# Designing a minibinder against a prophage protein

Target, a prophage protein: MIRIAALLSILLTTSANSECWIVTNLHGYGAMNGDRYEFTKDSTEDSVFHVTINGDKSSVYESVSGVYPEMKYTALSSNTMVGEYQSGGGITVETWSITTDKKALYSKVMNIPGMQQLTSTKSFVGDVVGTCNQ

Starting binder: SERERIARYLYMALSPKDQRILKAIREAQGASDFLELPTSVVEAVLEKAKADGDKNLEHVARFVLELLREQ

Predicted starting complex, target first:
Amino acid sequence: MIRIAALLSILLTTSANSECWIVTNLHGYGAMNGDRYEFTKDSTEDSVFHVTINGDKSSVYESVSGVYPEMKYTALSSNTMVGEYQSGGGITVETWSITTDKKALYSKVMNIPGMQQLTSTKSFVGDVVGTCNQ
Amino acid sequence: SERERIARYLYMALSPKDQRILKAIREAQGASDFLELPTSVVEAVLEKAKADGDKNLEHVARFVLELLREQ
């Protein structure tokens, strides 16, 4: 009986924090309502992202804004997560996926009926340049 | 607040280059809060976009000014 309680404690602690990646050089294409949804090149230039995948405590830190504001991230696997933000009838949905060959795959969809000029889609690829602790 | 909601969606929609323009103008006008979006900041972003020939940022800035003036 005592050994079962100890195993449960170990299981609770093993789910934390081992999966944080440093991502740079996100680049690709985006299309915005304000530009008639024409795809144009886009990049994060010198922004640095810390991508943490840890269940419902997943997060993104970004060097310009700090913690990516009010996105709620949920892990779908050990290397892929979905973030969302909803307010006033609008929604932003974002996907991050880290590959075994050290790439980051990123997409974002915004559908904001009350601010249609901002409705958009983006698709980026970036580089994993290290790991982080948080 | 509705102004903060506009600021969040604007930030999320902007390219990183345009996010840097917004940040630089916000800081030059003494707005320290990431989500502060005074009308004067957006007016300055509009003038920067016009000066740079950036039609996309110009259209977005005009649209956001209209939203803020309704607040």

All structures and outcomes described here are model predictions, not experimental results.

## Round 1

What happens when the binder changes Tyr11 to His, Met12 to Glu, Ala13 to Pro and Pro16 to Asn? The original residues contact target Ser65 and Tyr68; Met71, Tyr85, Thr92, Lys108 and Met110; Met110, Leu118 and Lys122; and Thr44, respectively.

Result: Predicted affinity falls sharply, and the binder cannot be placed reliably. Proline may disrupt the first helix, and glutamate may suit its largely nonpolar surroundings poorly, but neither is tested alone. The starting design remains the template, the best design so far.

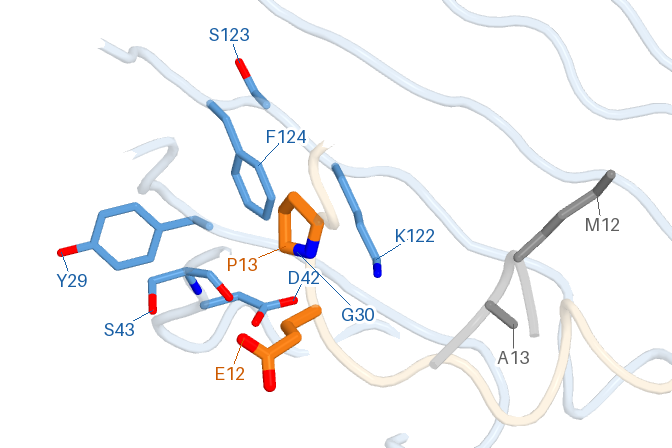
Met12 to Glu and Ala13 to Pro are overlaid on the earlier pose near target Asp42, Ser43 and Lys122, with old side chains gray, new ones orange and target residues blue. Throughout, dashed lines are the polar contacts of just the one model drawn; the text follows the consensus of the predictions, so the two can differ.

## Round 2

Binder Tyr11 hydrogen-bonds to target Ser65 and rests against Tyr68. What does changing Tyr11 to Asn do?

Result: The change is expected to hurt and is dropped. Asn11 has no stable target contact, probably because it is too short, and a new hydrogen bond from binder Arg8 to target Tyr85 does not compensate.

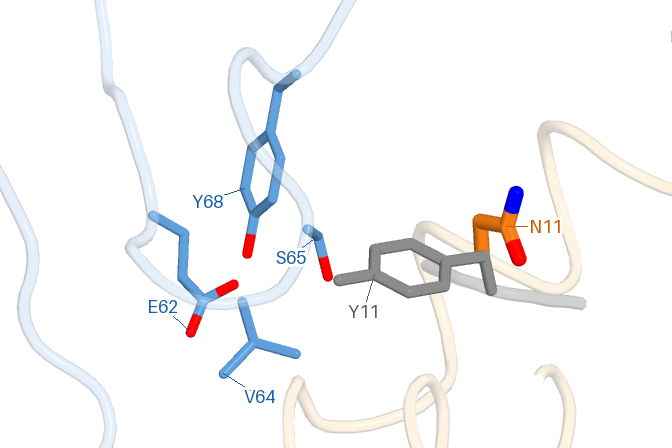
Tyr11 to Asn is shown with target Ser65 and Tyr68.

## Round 3

Binder Met12, in the first helix, lies among target Met71, Tyr85, Thr92 and Met110, its backbone hydrogen-bonded to Lys108. How does Met12 to Gln fare?

Result: It is predicted to improve binding, and Gln12 enters the template. Glutamine loses Met71 but keeps the other contacts and adds a hydrogen bond to target Thr92. It likely offers a reach similar to methionine's while giving the threonine hydroxyl a polar partner.

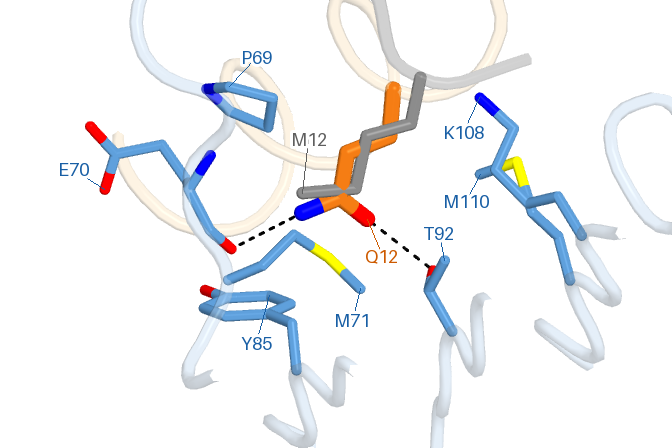
Met12 to Gln appears among target Met71, Tyr85, Thr92 and Met110.

## Round 4

Binder Gln12 touches target Tyr85 and Met110 and hydrogen-bonds to Thr92. What follows from Gln12 to Val?

Result: Predicted affinity falls steeply, so Gln12 stays. Valine keeps the backbone bond to target Lys108, but its side chain meets only Thr92, without a hydrogen bond. It appears to lack both the reach and the polar tip.

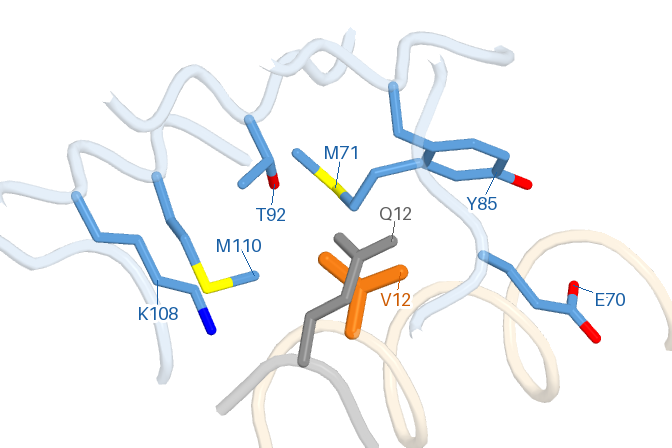
Gln12 to Val is drawn with target Tyr85, Thr92 and Lys108.

## Round 5

In the binder's second helix, Pro16 sits against target Thr44, Ser47 and Phe49. What is the effect of Pro16 to Ser?

Result: This is predicted to impair binding severely, leaving no dependable model of the complex. Proline's ring may supply both nonpolar contact and backbone rigidity that serine lacks. The template keeps Pro16.

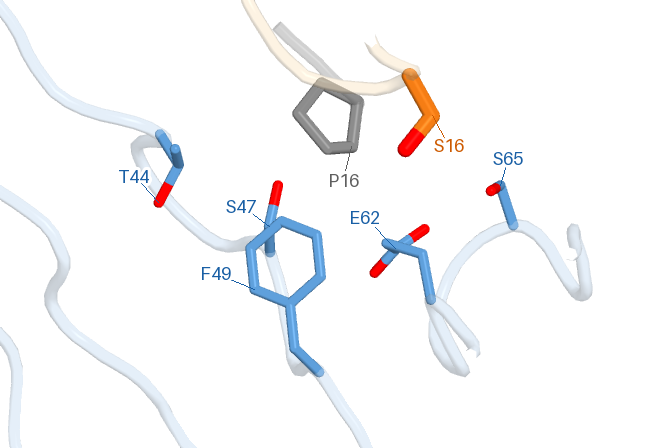
Pro16 to Ser is shown beside target Thr44, Ser47 and Phe49.

## Round 6

Binder Gln12 lies against target Tyr85, Thr92 and Met110. How does Gln12 to Leu compare?

Result: Leucine is expected to hurt greatly and is not kept. It touches those same residues and retains the backbone bond to target Lys108, but loses the hydrogen bond to Thr92. Binder Arg20 also loses its salt bridge to target Glu62. Together with valine, this suggests that a branched hydrocarbon cannot replace glutamine's flexible, polar side chain.

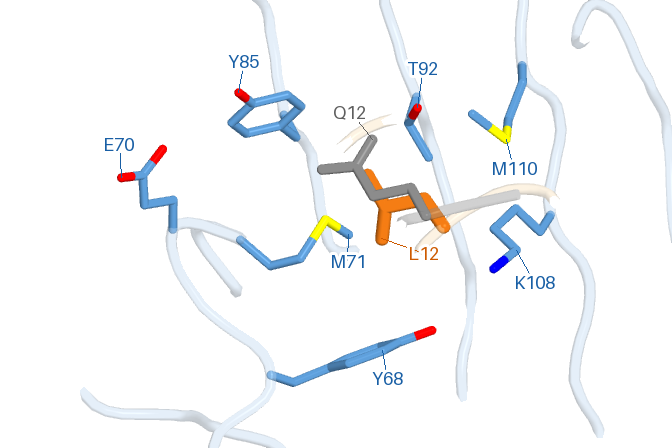
Gln12 to Leu appears with target Tyr85, Thr92 and Met110.

## Round 7

What if the binder combines Gln12 to Leu, Ala13 to Arg, His59 to Tyr and Val60 to Met? Gln12 bonds to target Thr92, and Ala13 touches target Met110 and Leu118. In the fourth helix, His59 meets target Met32, Gly34 and Asp35, while Val60 grazes Leu118.

Result: Predicted affinity falls a long way, no reliable pose emerges, and the template stands. Leu12 is already unfavorable alone, and the larger side chains elsewhere may add crowding.

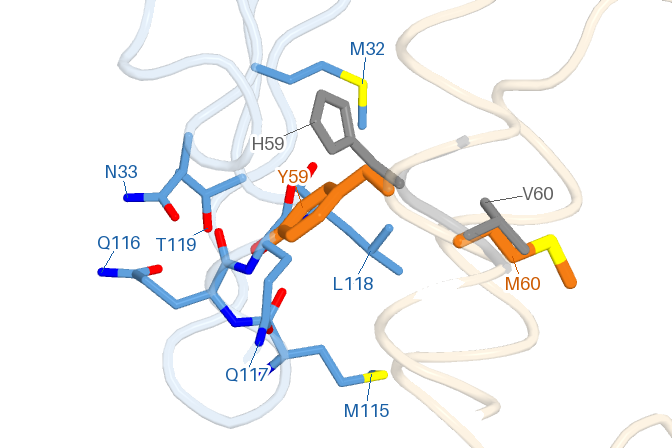
His59 to Tyr and Val60 to Met are overlaid on the earlier pose near target Met32, Gln117 and Leu118.

## Round 8

Binder Arg8 forms a salt bridge with target Glu70 and leans on Tyr85. What comes of Arg8 to Trp?

Result: The change is predicted to impair binding, so Arg8 remains. Tryptophan spreads across target Tyr68, Pro69, Glu70, Met71 and Tyr85, but the salt bridge disappears. Binder Pro16 and His59 also stop resting against target Phe49 and Asp35, respectively, so the bulky ring may shift how the binder sits.

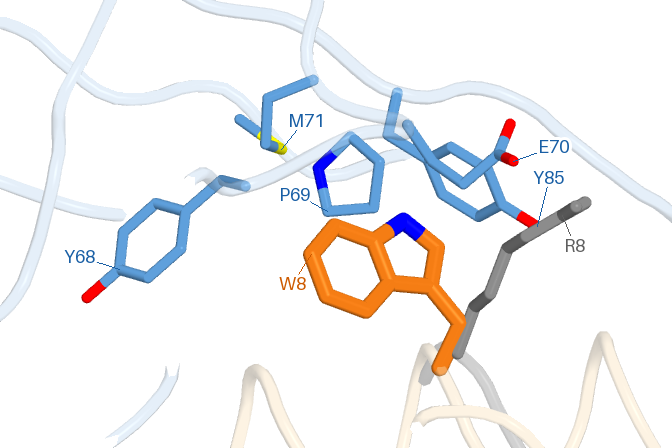
Arg8 to Trp is drawn with target Tyr68, Glu70 and Tyr85.

## Round 9

Binder Ser15, in the loop between the first two helices, only brushes target Ser43. What does Ser15 to Thr do?

Result: Predicted affinity rises substantially, and Thr15 joins the template. Its own contact with Ser43 stays marginal and does not explain the gain. Elsewhere, binder Tyr9 reaches target Ile91, while binder Asn56 and His59 gain hydrogen bonds to target Lys122 and Asp35, respectively. The added methyl group may settle the loop and adjust the helices.

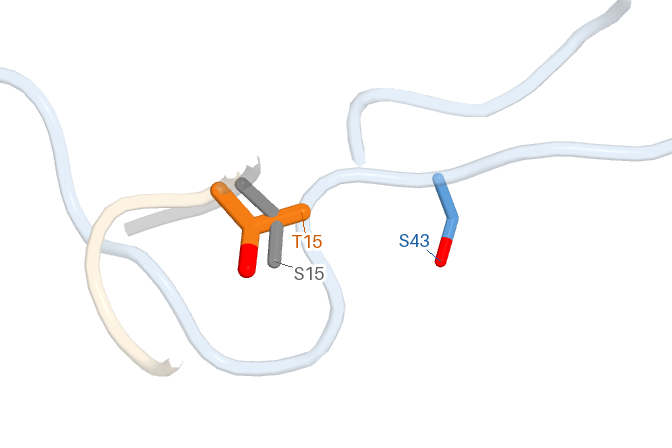
Ser15 to Thr is shown beside target Ser43.

## Round 10

Binder Gln29, in the second helix, makes no lasting contact with the target. How does Gln29 to Tyr turn out?

Result: It is expected to hurt and is set aside. Tyrosine likewise finds no steady target partner, although binder Phe63 gains contact with target Gln117. The contacts do not explain the decline.

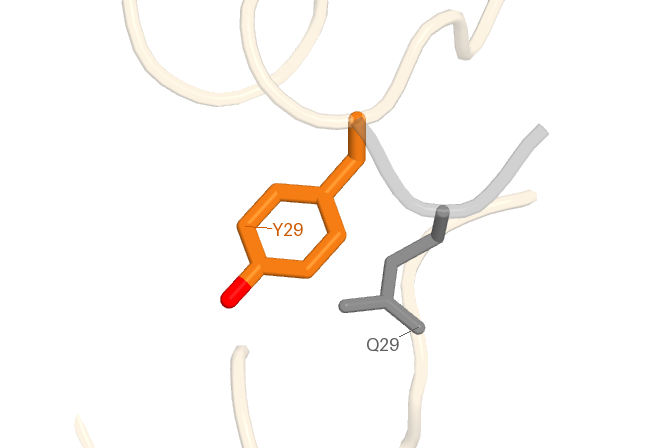
Gln29 to Tyr is shown with no target residue near enough to draw.

## Round 11

What happens with binder Arg8 to Ile, Tyr9 to Leu, Gln12 to Asn and Pro16 to Val? Arg8 pairs with target Glu70, Gln12 bonds to target Thr92, and Pro16 meets target Ser47, Phe49 and Glu62. Tyr9 nestles among target Tyr85, Met110, Ile112 and Met115 and hydrogen-bonds to the backbone of Ser87, Gly90 and Ile91.

Result: Together they are predicted to impair binding greatly, and the template is retained. The binder's placement becomes uncertain, plausibly because several anchoring side chains go at once.

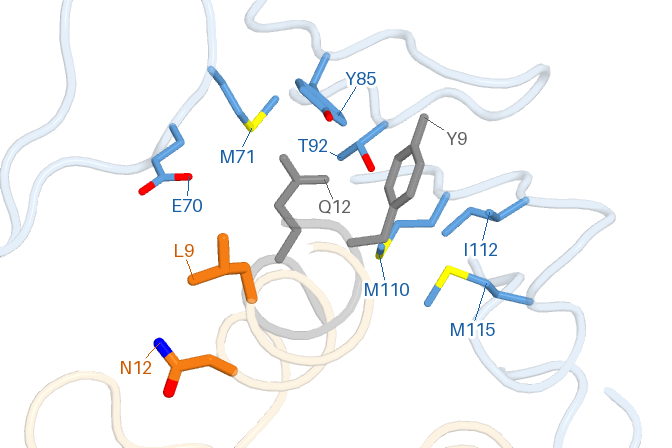
Tyr9 to Leu and Gln12 to Asn are overlaid on the earlier pose near target Tyr85, Thr92 and Met110.

## Round 12

How does the binder respond to Arg8 to Asn, Tyr9 to Val, Asn56 to Gln and His59 to Gln? Arg8 and Tyr9 both touch target Tyr85, Asn56 hydrogen-bonds to target Asp42 and Lys122, and His59 to target Asp35.

Result: Predicted affinity falls markedly, and none is kept. Asn8 bonds to target Tyr85 and Gln59 to the target's Gly34 backbone, but Gln56 merely touches target Met32. Val9 reaches only target Ile112 and Met115, without tyrosine's bonds to the backbone. The lost hydrogen bonds probably outweigh the new ones.

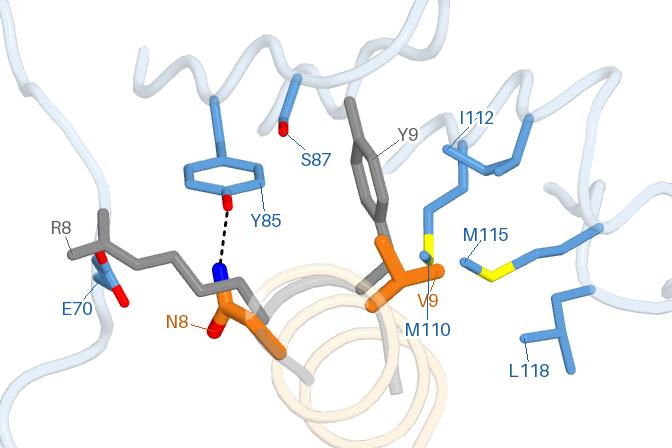
Tyr9 to Val and Arg8 to Asn appear with target Glu70, Tyr85 and Ile112.

## Round 13

What follows from binder Glu4 to Gln, Arg8 to Glu, Tyr9 to Arg and Gln12 to His? Glu4 has no stable target partner, while the others engage target Glu70, the pocket around Ile112, and Thr92, respectively.

Result: The set is expected to hurt badly and is discarded. No trustworthy pose is found. Glu8 may repel target Glu70, and Arg9 would bring charge into a largely nonpolar pocket.

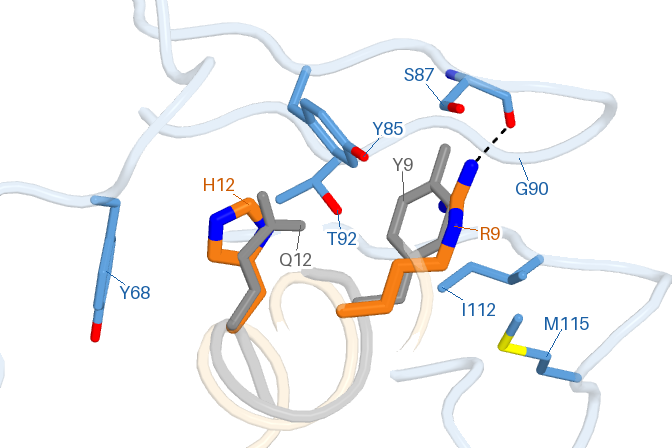
Tyr9 to Arg and Gln12 to His are drawn with target Tyr85, Thr92 and Ile112.

## Round 14

What about binder Tyr9 to Leu, Gln12 to Ser, Ala13 to Val and His59 to Asn? The first three original residues all touch target Met110, and His59 bonds to target Asp35.

Result: Predicted affinity falls far below that of the template, which stays. The complex cannot be modelled with confidence. Leucine lacks tyrosine's hydroxyl and serine may not reach target Thr92, though the individual effects cannot be separated.

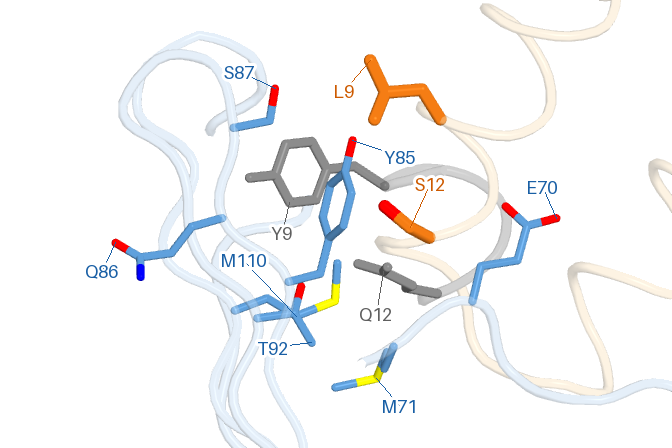
Tyr9 to Leu and Gln12 to Ser are overlaid on the earlier pose near target Tyr85, Ser87 and Thr92.

## Round 15

What results from binder Arg5 to Ile, Ile6 to Glu, Arg8 to Ile and Val60 to Ala? The original residues rest against target Ser87 and Gly88; Met115; Glu70 and Tyr85; and Leu118, respectively.

Result: The combination is expected to help, and all four changes enter the template. Ile5, Glu6 and Ile8 keep the same neighbors, while Ala60 only skims Leu118. Binder Tyr9 gains contact with target Ser87. Binder Gln12 adds a hydrogen bond to the target's Pro69 backbone and still bonds to Thr92, though no longer nestled against it. The salt bridge to Glu70 appears dispensable here, but no single change can take the credit.

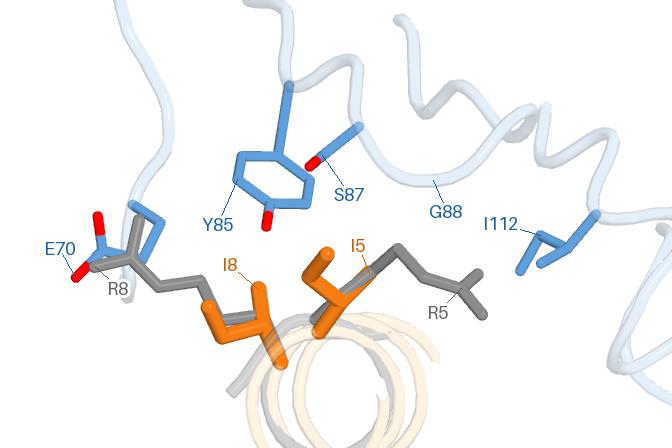
Arg5 to Ile and Arg8 to Ile appear with target Glu70, Tyr85, Ser87 and Gly88.

## Round 16

How do binder Ile5 to Arg, Tyr9 to Phe, Gln12 to Phe and Glu47 to Ala fare? Ile5 touches target Ser87 and Gly88, Tyr9 bonds to the target backbone around Gly90, and Gln12 to target Pro69 and Thr92. Glu47, in the third helix, has no steady target contact.

Result: They are predicted to impair binding severely and are not adopted. No reliable pose remains, perhaps because phenylalanine cannot make the side-chain hydrogen bonds of either Tyr9 or Gln12.

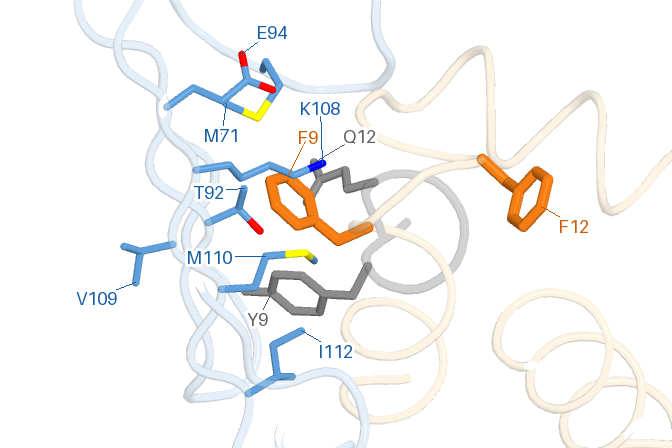
Tyr9 to Phe and Gln12 to Phe are overlaid on the earlier pose near target Thr92, Met110 and Ile112.

## What the predictions favor

The best design is the template from round 15, with predicted affinity far above the start. It carries Arg5 to Ile, Ile6 to Glu, Arg8 to Ile, Met12 to Gln, Ser15 to Thr and Val60 to Ala.

Final binder: SEREIEAIYLYQALTPKDQRILKAIREAQGASDFLELPTSVVEAVLEKAKADGDKNLEHAARFVLELLREQ

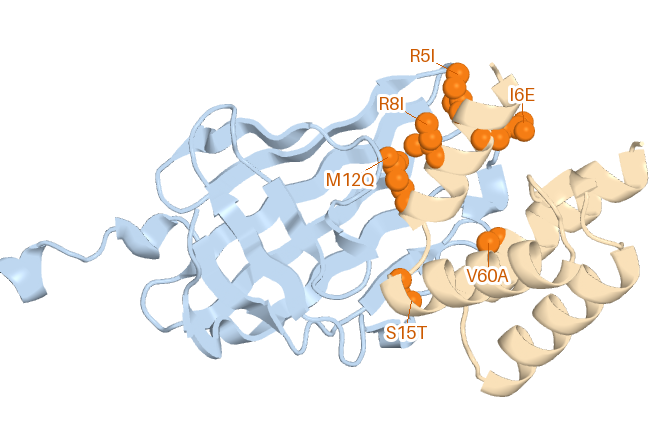
The final complex shows the target in pale blue, the binder in pale orange and side chains that differ from the start as orange spheres.

The predictions favor a first helix that combines close fit with hydrogen bonding. Binder Tyr9 sets its ring among target Tyr85, Met110, Ile112 and Met115 and offers its hydroxyl to the target backbone, although it is never changed alone. Position 12 does best with glutamine, long and polar enough to bond to target Thr92. Small Ala13 fits against target Met110 and Leu118, and position 8 need not be charged.

Further along the binder, the predictions favor threonine at 15 and rigid proline at 16. In the final model, binder Lys17 and Arg20 supply positive charge to target Glu45 and Glu62, while polar Asn56 and His59 bond to the target patch of Asp35, Asp42 and Lys122.

On the binder, the predictions disfavor valine or leucine at 12, tryptophan at 8, asparagine at 11, serine at 16, tyrosine at 29, and every tested combination that removes Tyr9.